# Side-chain replacements in a minibinder and their modelled effects

The target was a reverse transcriptase zinc-binding domain-containing protein from Brassiceae.

Target sequence: MEVGVFNRQGQEKWRNYSSTFTTIALTDARWINNGKTQRSFSSSYVYHSLLPHTPKVPWYPLIWIKKGIPKHKTLAWLMLLNRSPTRDRLLSWGLQTDPLCLLCNRENESRNHLFFSCTYSASVWNHFSIRLGINSPSASWDDVAHSLLSQSGSRHRNYLSIVTWQATIYDLWWERNDRLHRGNHPSPDLTIKKISSAIKNRISENNPLASELIQLWFSLFPA

Starting binder sequence: SKILEKLLSQIEEHRGFLAILFGPEMIEEIIKQLKKNKDEKQLEKIYKEIQEDADIFYFMAKNN

Predicted structure:
């Protein structure tokens, strides 16, 4: 089985990862709770066991949005838990690595930096957040998450805000990882186009509200 | 050591997931550095963190 690490046509990297990802997850799902193997999770139990401090931060709606993109939800949850392997976390494991952000090469990489104070990340996120009307006091992870939770817009706009936020995290992380292996560094504009395409495709697929969501999207992002 | 062997086995068991999260070249670099690491408490910490990450990943894959 070839994991899509090396894919000469970058457009297909995600399909390879996604297929392998789903297959491995389904066949390797062994979960130990209190030292005993269990055949299934309780979603409530996992939520509380892994995030004992989260009952005071109501971020649950940011992840468990209906009709979102599954791979985007998964990564966003790992990021909310601050468990992705950013360079600051790798250094905390005692690993020897360059501390600089792979996207901007100017500041140390952390979750707050990648999402979204990094100049590259900010270019991508500001394109979406300004048009979606997301006003955050700072570019920090917590402030952006809080702004998404406290939105007062329509239900459709709030849906688009959350799925776009998730997609932005995912594509920035994918680009950051790709830079470990490749010298080709696409501009923020290309990343914006990839995110926009993913959202358009998702809201067009098998969705009884597709026409309303598509109309709203194009009103915010005119082509 | 026993914890190192458990950790390397864990990485192989979850290589697909870890390649998505870390990238595969980084996995090989991590393996190289882990083999040189003699701090068993740190290796235990890494083992537990990877298992927690894998548990989250498989839970999400199962519920989507």
């Amino acid at each position: 089985m070839e994991v899509g690490v090396f894919n000469r046509q970058g457009q297909e990297k995600w399909r390879n990862y996604s297929s392998t990802f789903t297959t491995i997850a389904l066949t390797d799902a062994r979960w130990i709770n209190n030292g005993k193997t269990q055949r299934s999770f309780s979603s409530s139990y996992v939520y509380h066991s892994l995030l004992p401090h989260t009952p005071k931060v109501p971020w649950y709606p940011l992840i468990w949005i209906k009709k979102g993109i599954p791979k985007h939800k998964t990564l966003a949850w790992l990021m909310l838990l601050n468990r992705s392997p950013t360079r600051d976390r790798l250094l905390s494991w005692g690993l020897q690595t360059d501390p600089l952000c792979l996207l901007c090469n100017r500041e140390n990489e952390s979750r707050n930096h990648l999402f979204f104070s990094c100049t590259y990340s900010a270019s991508v996120w500001n394109h979406f957040s300004i048009r979606l009307g997301i006003n955050s006091p700072s570019a920090s992870w917590d402030d952006v998450a809080h702004s998404l939770l406290s939105q007062s817009g329509s239900r459709h706009r709030n849906y688009l805000s959350i799925v776009t936020w998730q997609a932005t995290i995912y594509d920035l992380w994918w680009e950051r990882n790709d830079r470990l292996h490749r010298g080709n560094h696409p501009s923020p504009d290309l990343t914006i186009k990839k995110i926009s395409s993913a959202i358009k495709n998702r809201i067009s697929e098998n969705n009884p509200l597709a026409s309303e969501l598509i109309q709203l999207w194009f009103s915010l992002f005119p082509a | 050591s026993k914890i190192l062997e458990k950790l390397l086995s864990q990485i192989e068991e979850h290589r697909g997931f870890l390649a998505i999260l870390f990238g595969p070249e980084m996995i090989e670099e991590i393996i190289k550095q882990l083999k040189k690491n003699k701090d068993e408490k740190q290796l235990e910490k890494i083992y537990k963190e990877i298992q927690e990450d894998a548990d989250i990943f498989y839970f999400m894959a199962k519920n989507n």

All structures and effects on binding were computed estimates, presumably reasonable but never measured.

## 1. Positions 58 and 59

Once binder Tyr58 to Ser and Phe59 to Met were introduced, binding was expected to stay about level with the starting design, which remained the current lead. Phe59 had rested against target Ser43, Trp64 and Trp77; in a shifted pose, methionine met target Tyr17 and Phe21, perhaps an even trade of aromatic partners. Neither residue at 58 made lasting contact.

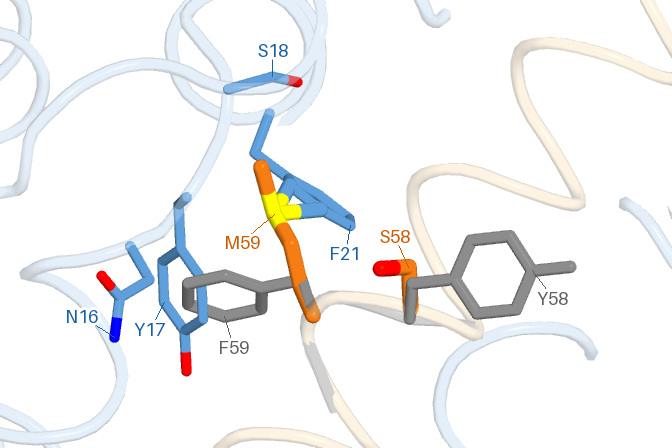
Phe59 to Met and Tyr58 to Ser, with the old binder overlaid on the new pose, old side chains gray, new ones orange and target residues, including Tyr17 and Phe21, blue. The close-ups each come from a single predicted structure, whose polar contacts are dashed; a bond that most other predictions lack is treated as absent in the text.

## 2. Positions 42 and 63

Gln42 to Met with Asn63 to Met was predicted to leave the binder better able to bind, and became the current lead. Met42 kept the packing against target Trp93 but gave up a hydrogen bond to its backbone, while position 63 stayed unengaged. The pose moved, and the contacts did not explain the gain.

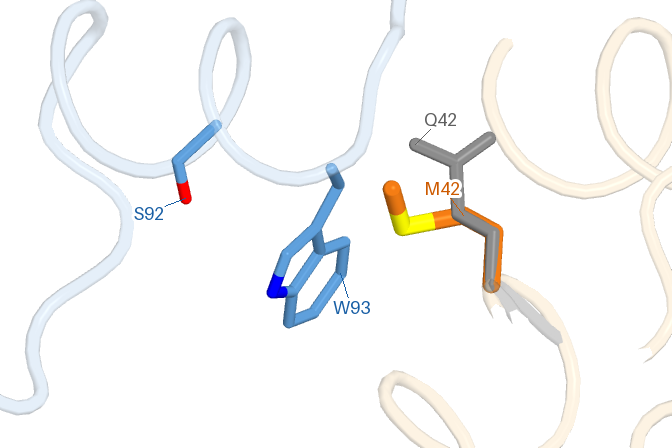
Gln42 to Met beside target Ser92 and Trp93, with the old binder overlaid.

## 3. Positions 56 and 61

Predicted affinity for Ile56 to Gln with Ala61 to Glu went up, and both were kept. Gln56 still lay against target Trp77 and Leu81, exchanged Leu78 for Leu26, and added a hydrogen bond to Trp77. As the pose adjusted, binder Glu61 and Asn64 bonded to target Thr74, and Asn64 also to the target Pro70 backbone. These polar pairings plausibly helped together.

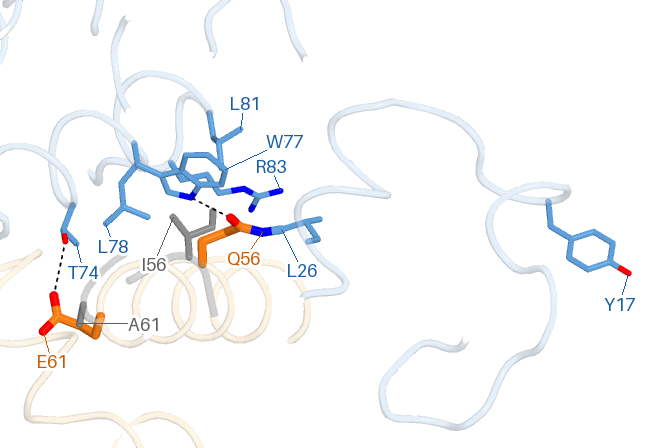
Ile56 to Gln and Ala61 to Glu near target Thr74, Trp77 and Leu81.

## 4. Position 22

With Phe22 to Leu, the modelled interaction was about as strong, and the current lead stood. The smaller leucine retained target Pro85 in an altered pose but no longer reached Leu90 or Trp93, suggesting that those ring contacts were dispensable.

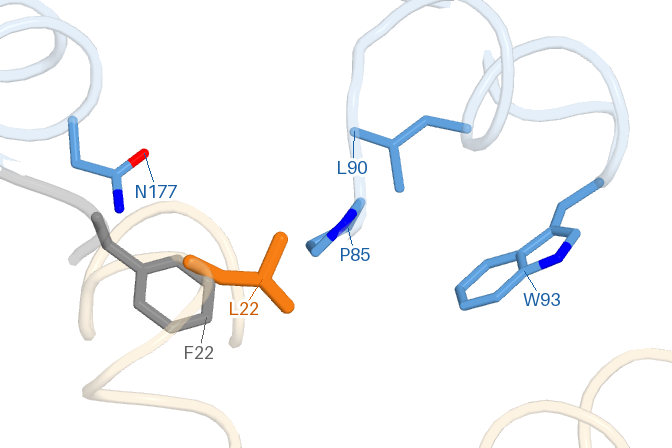
Phe22 to Leu near target Pro85, Leu90 and Trp93.

## 5. Positions 52 and 62

Swapping Glu52 to Arg and Lys62 to Leu was predicted to give a far weaker binder, and neither was kept. Glu52 had formed a salt bridge with target Arg83, whereas arginine brought positive charge near Arg83 and Arg89, making repulsion the likely cause. Binder Leu62 only grazed target Ile24.

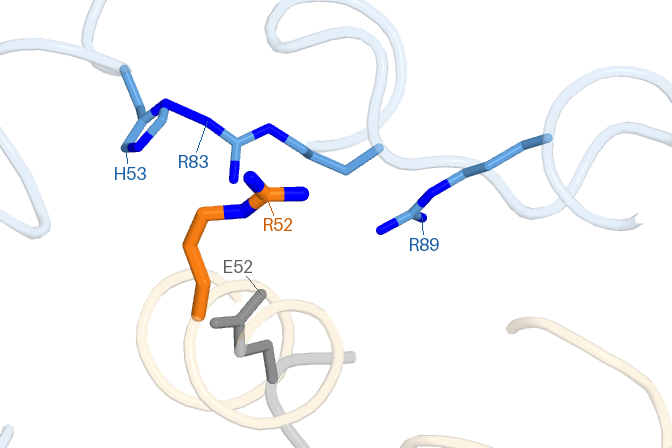
Glu52 to Arg near target Arg83 and Arg89.

## 6. Positions 25, 30, 56 and 61

Once Glu25 to Arg, Ile30 to Tyr, Gln56 to Met and Glu61 to Gln were combined, binding was expected to fall far below the current lead, and all were discarded. Positions 25, 56 and 61 lost hydrogen bonds to target His181, Trp77 and Thr74, respectively. New packing, including Tyr30 against target Trp93, apparently did not compensate, although no single replacement could be blamed.

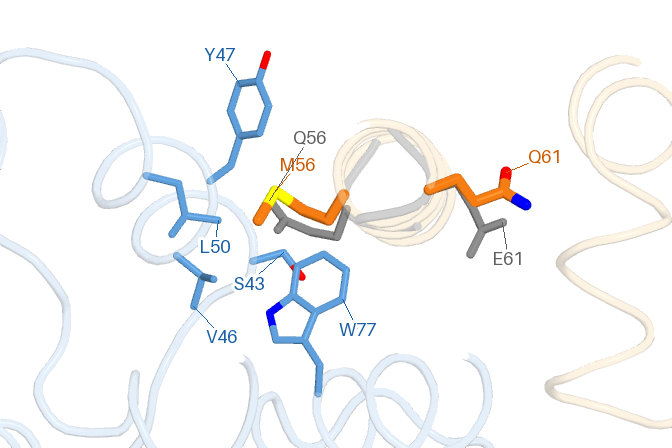
Gln56 to Met and Glu61 to Gln near target Val46 and Trp77, with the old binder overlaid.

## 7. Positions 30 and 62

Ile30 to Tyr with Lys62 to His was predicted to leave the binder less able to bind, and was dropped. Tyr30 touched target Leu90 as well as the original partner, Leu95, while His62 merely brushed target Phe6. The bulky ring may have caused the accompanying change in pose, but the contacts showed no clear penalty.

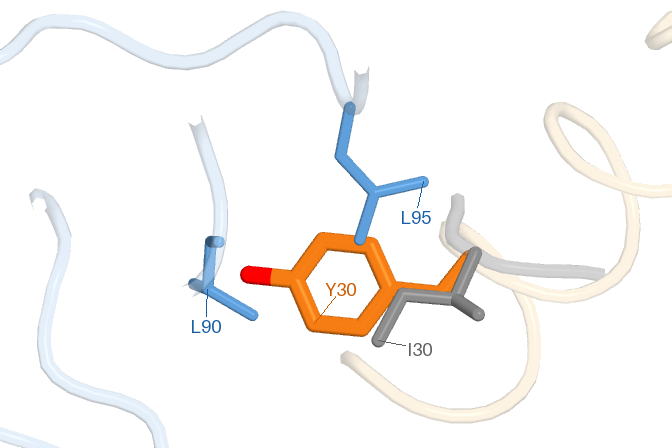
Ile30 to Tyr beside target Leu90 and Leu95.

## 8. Positions 37 and 49

Predicted affinity for Asn37 to Leu with Glu49 to Ala went down, so the current lead stayed. Position 37 remained peripheral. Alanine could supply neither glutamate's salt bridge to target Arg89 nor its hydrogen bond to Trp93, which probably accounted for the decline.

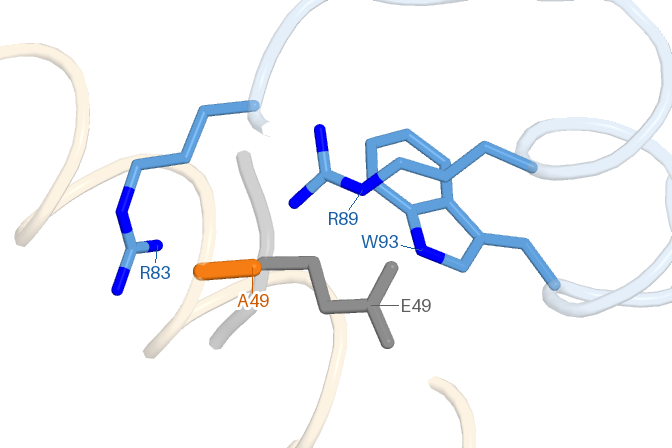
Glu49 to Ala near target Arg83, Arg89 and Trp93.

## 9. Positions 25, 54 and 57

Due to Glu25 to Pro, Ala54 to Val and Phe57 to Tyr, the modelled interaction was reinforced, and all were carried forward. Pro25 stayed against target His181 without the former hydrogen bond, Tyr57 stayed on target Thr74, and Val54 had no stable partner. Binder Phe17 and Met26 gained packing against target Leu78 and Leu90, respectively, perhaps offsetting the loss of Glu61's bond to target Thr74.

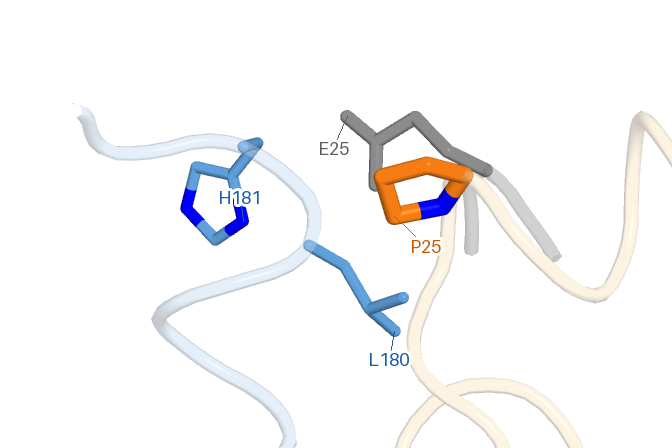
Glu25 to Pro beside target Leu180 and His181.

## 10. Position 26

Swapping Met26 to Gln gave a stronger predicted binder, which became the current lead. Glutamine preserved methionine's packing against target Leu90 and Leu180, and added hydrogen bonds to target Arg176 and the Pro85 backbone. Similar in length, it seemingly satisfied polar groups that methionine had left unpaired.

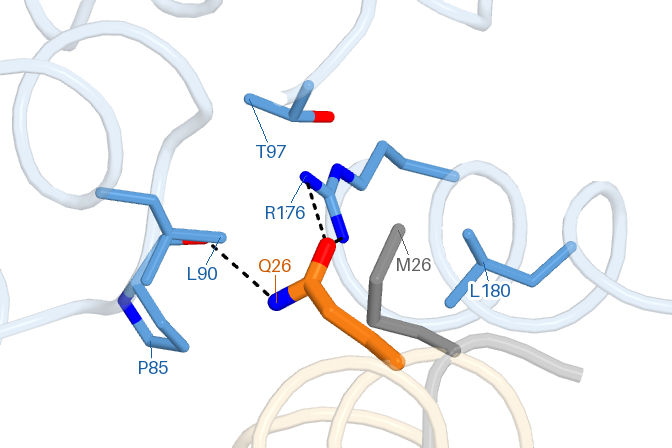
Met26 to Gln among target Pro85, Leu90, Arg176 and Leu180.

## 11. Positions 25, 63 and 64

Once Pro25 to Phe, Met63 to Phe and Asn64 to Trp were introduced, binding was expected to decrease, and none was retained. Phe25 lost touch with target Leu180, while Phe63 settled against target Trp64. The binder's new tryptophan lay against target Pro70 and Lys73 but lacked asparagine's hydrogen bonds to Pro70 and Thr74, possibly a poor exchange.

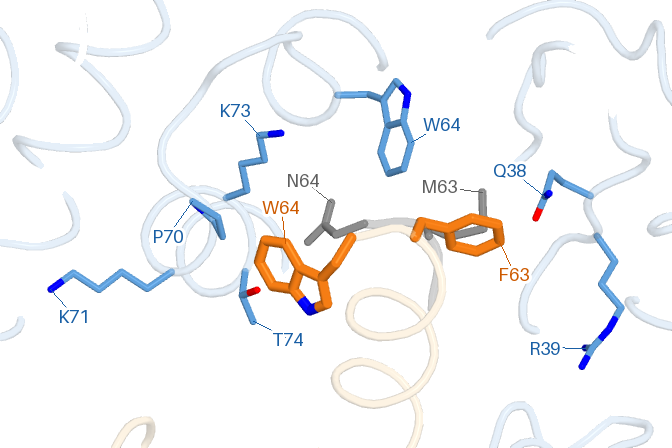
Asn64 to Trp and Met63 to Phe near target Trp64, Pro70 and Lys73, with the old binder overlaid.

## 12. Positions 49 and 61

Glu49 to Trp with Glu61 to Leu was predicted to leave the binder far less able to bind, and was set aside. In the current lead, Glu49 formed salt bridges with target Arg83 and Arg89; tryptophan only packed there. Leu61 forfeited the hydrogen bond to target Thr74 that glutamate had by then regained. Either loss could have contributed.

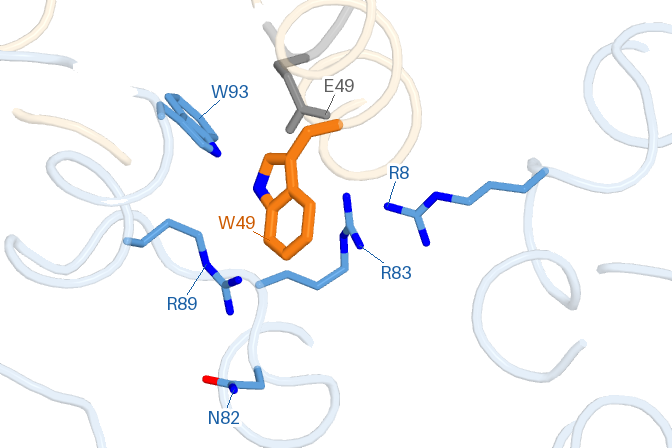
Glu49 to Trp near target Arg83, Arg89 and Trp93.

## 13. Positions 20, 21, 30 and 62

Predicted affinity for Ile20 to Trp, Leu21 to Met, Ile30 to Val and Lys62 to Glu went up, making this variant the current lead. Trp20 and Met21 both reached target Leu75, and Met21 added target Ser84 while preserving leucine's contacts. Val30 kept target Leu95 but lost Leu90, and Glu62 had no lasting partner. Broader nonpolar coverage was a plausible, though unisolated, explanation.

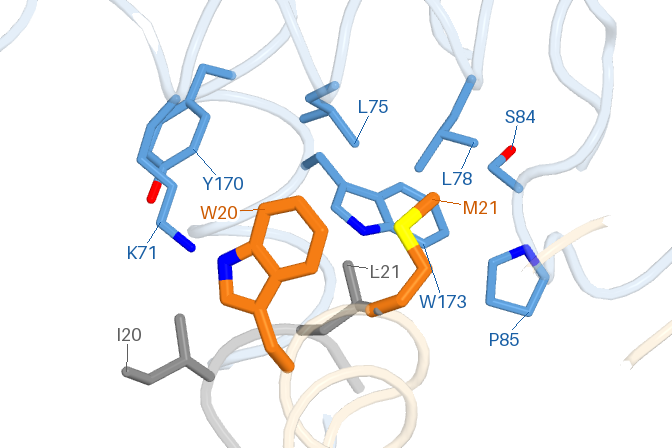
Leu21 to Met and Ile20 to Trp near target Leu75, Leu78, Ser84 and Pro85.

## 14. Position 55

With Asp55 to Gln, predicted binding was essentially undisturbed, and aspartate was retained. Glutamine lost the salt bridge to target Arg39 and found no substitute, suggesting that this charge pair contributed little.

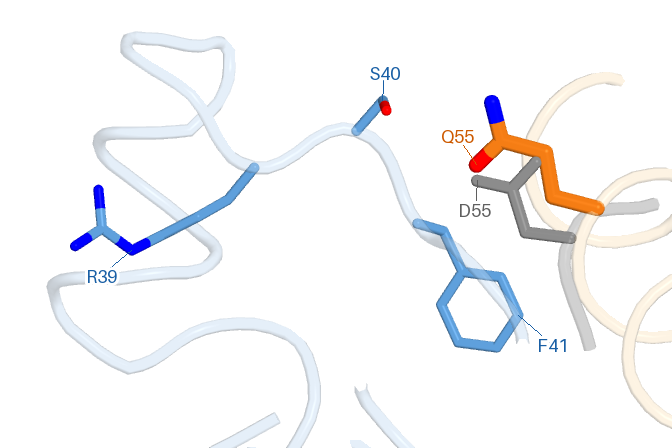
Asp55 to Gln near target Arg39, Ser40 and Phe41.

## 15. Positions 46, 49 and 57

Swapping Ile46 to Val, Glu49 to Phe and Tyr57 to Ile gave a much weaker predicted binder, which was discarded. Val46 still touched target Trp93, but Ile57 lost target Thr74. Phe49 lacked the salt bridges to target Arg83 and Arg89, and binder Asp53 lost its own to Arg89 in the shifted pose. Poorer charge pairing seemed a likely contributor.

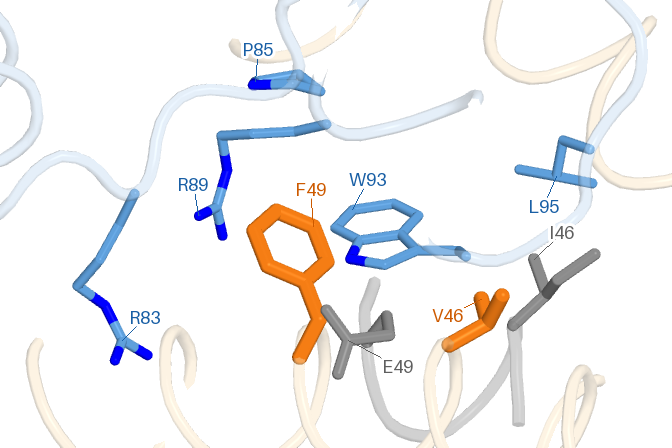
Glu49 to Phe and Ile46 to Val near target Arg83, Arg89 and Trp93.

## 16. Position 60

Once Met60 to Ile was introduced, binding was expected to stay roughly level, leaving the current lead unchanged. Isoleucine lost target Ile63 but still met Trp64, Lys73, Thr74 and Trp77, so this target surface appeared to accept either hydrophobic shape.

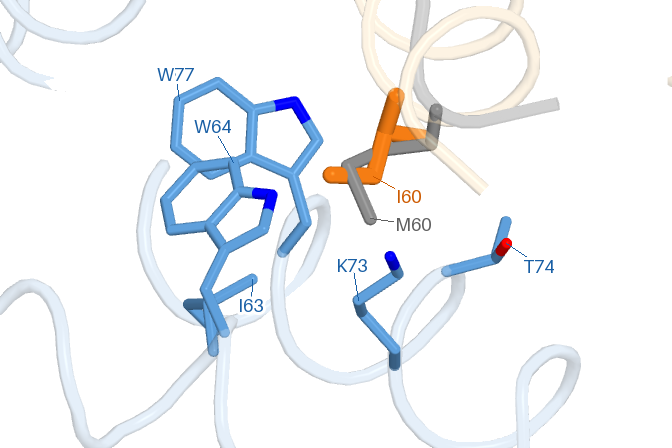
Met60 to Ile among target Ile63, Trp64, Lys73, Thr74 and Trp77.

## The resulting design and the target's preferences

Variant 13 was the best overall, with a confidently modelled interface and far better predicted binding than the starting design.

Final sequence: SKILEKLLSQIEEHRGFLAWMFGPPQIEEVIKQLKKNKDEKMLEKIYKEIQEDVDQYYFMEEMN

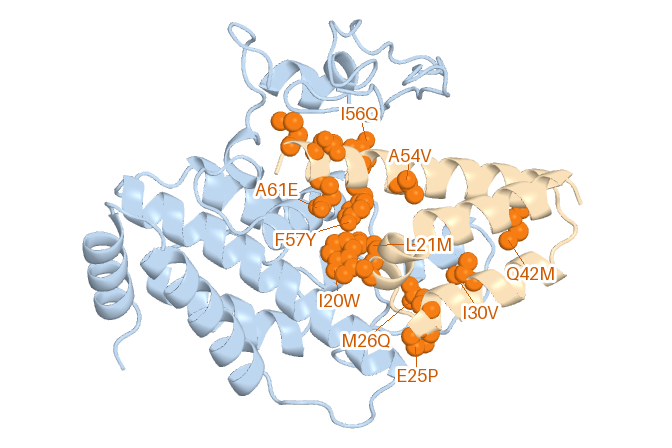
The final complex, with the target pale blue, the binder pale orange and side chains differing from the start as orange spheres.

The predictions favored acidic binder residues facing target Arg83 and Arg89: Glu49, Glu52 and Asp53, the last never varied. They also favored side chains that both packed and hydrogen bonded, most clearly Gln26 and, on evidence from combined replacements, Gln56 and Asn64, alongside Glu61 facing target Thr74.

Hydrophobic residues carried much of the remaining interface: binder Trp20 and Met21 covered target Leu75, binder Ile46 and Ile50 met target Trp93, and binder Phe59 and Met60 lay against target Trp64 and Trp77. Positions 22, 59 and 60 tolerated another nonpolar side chain, and position 30 appeared to suit a compact aliphatic one.

Although none was tested alone, the replacements that the predictions argued against were removing the acid at 49, placing a positive charge at 52, putting tyrosine at 30, and giving up hydrogen bonds for nonpolar side chains at 56, 61 or 64.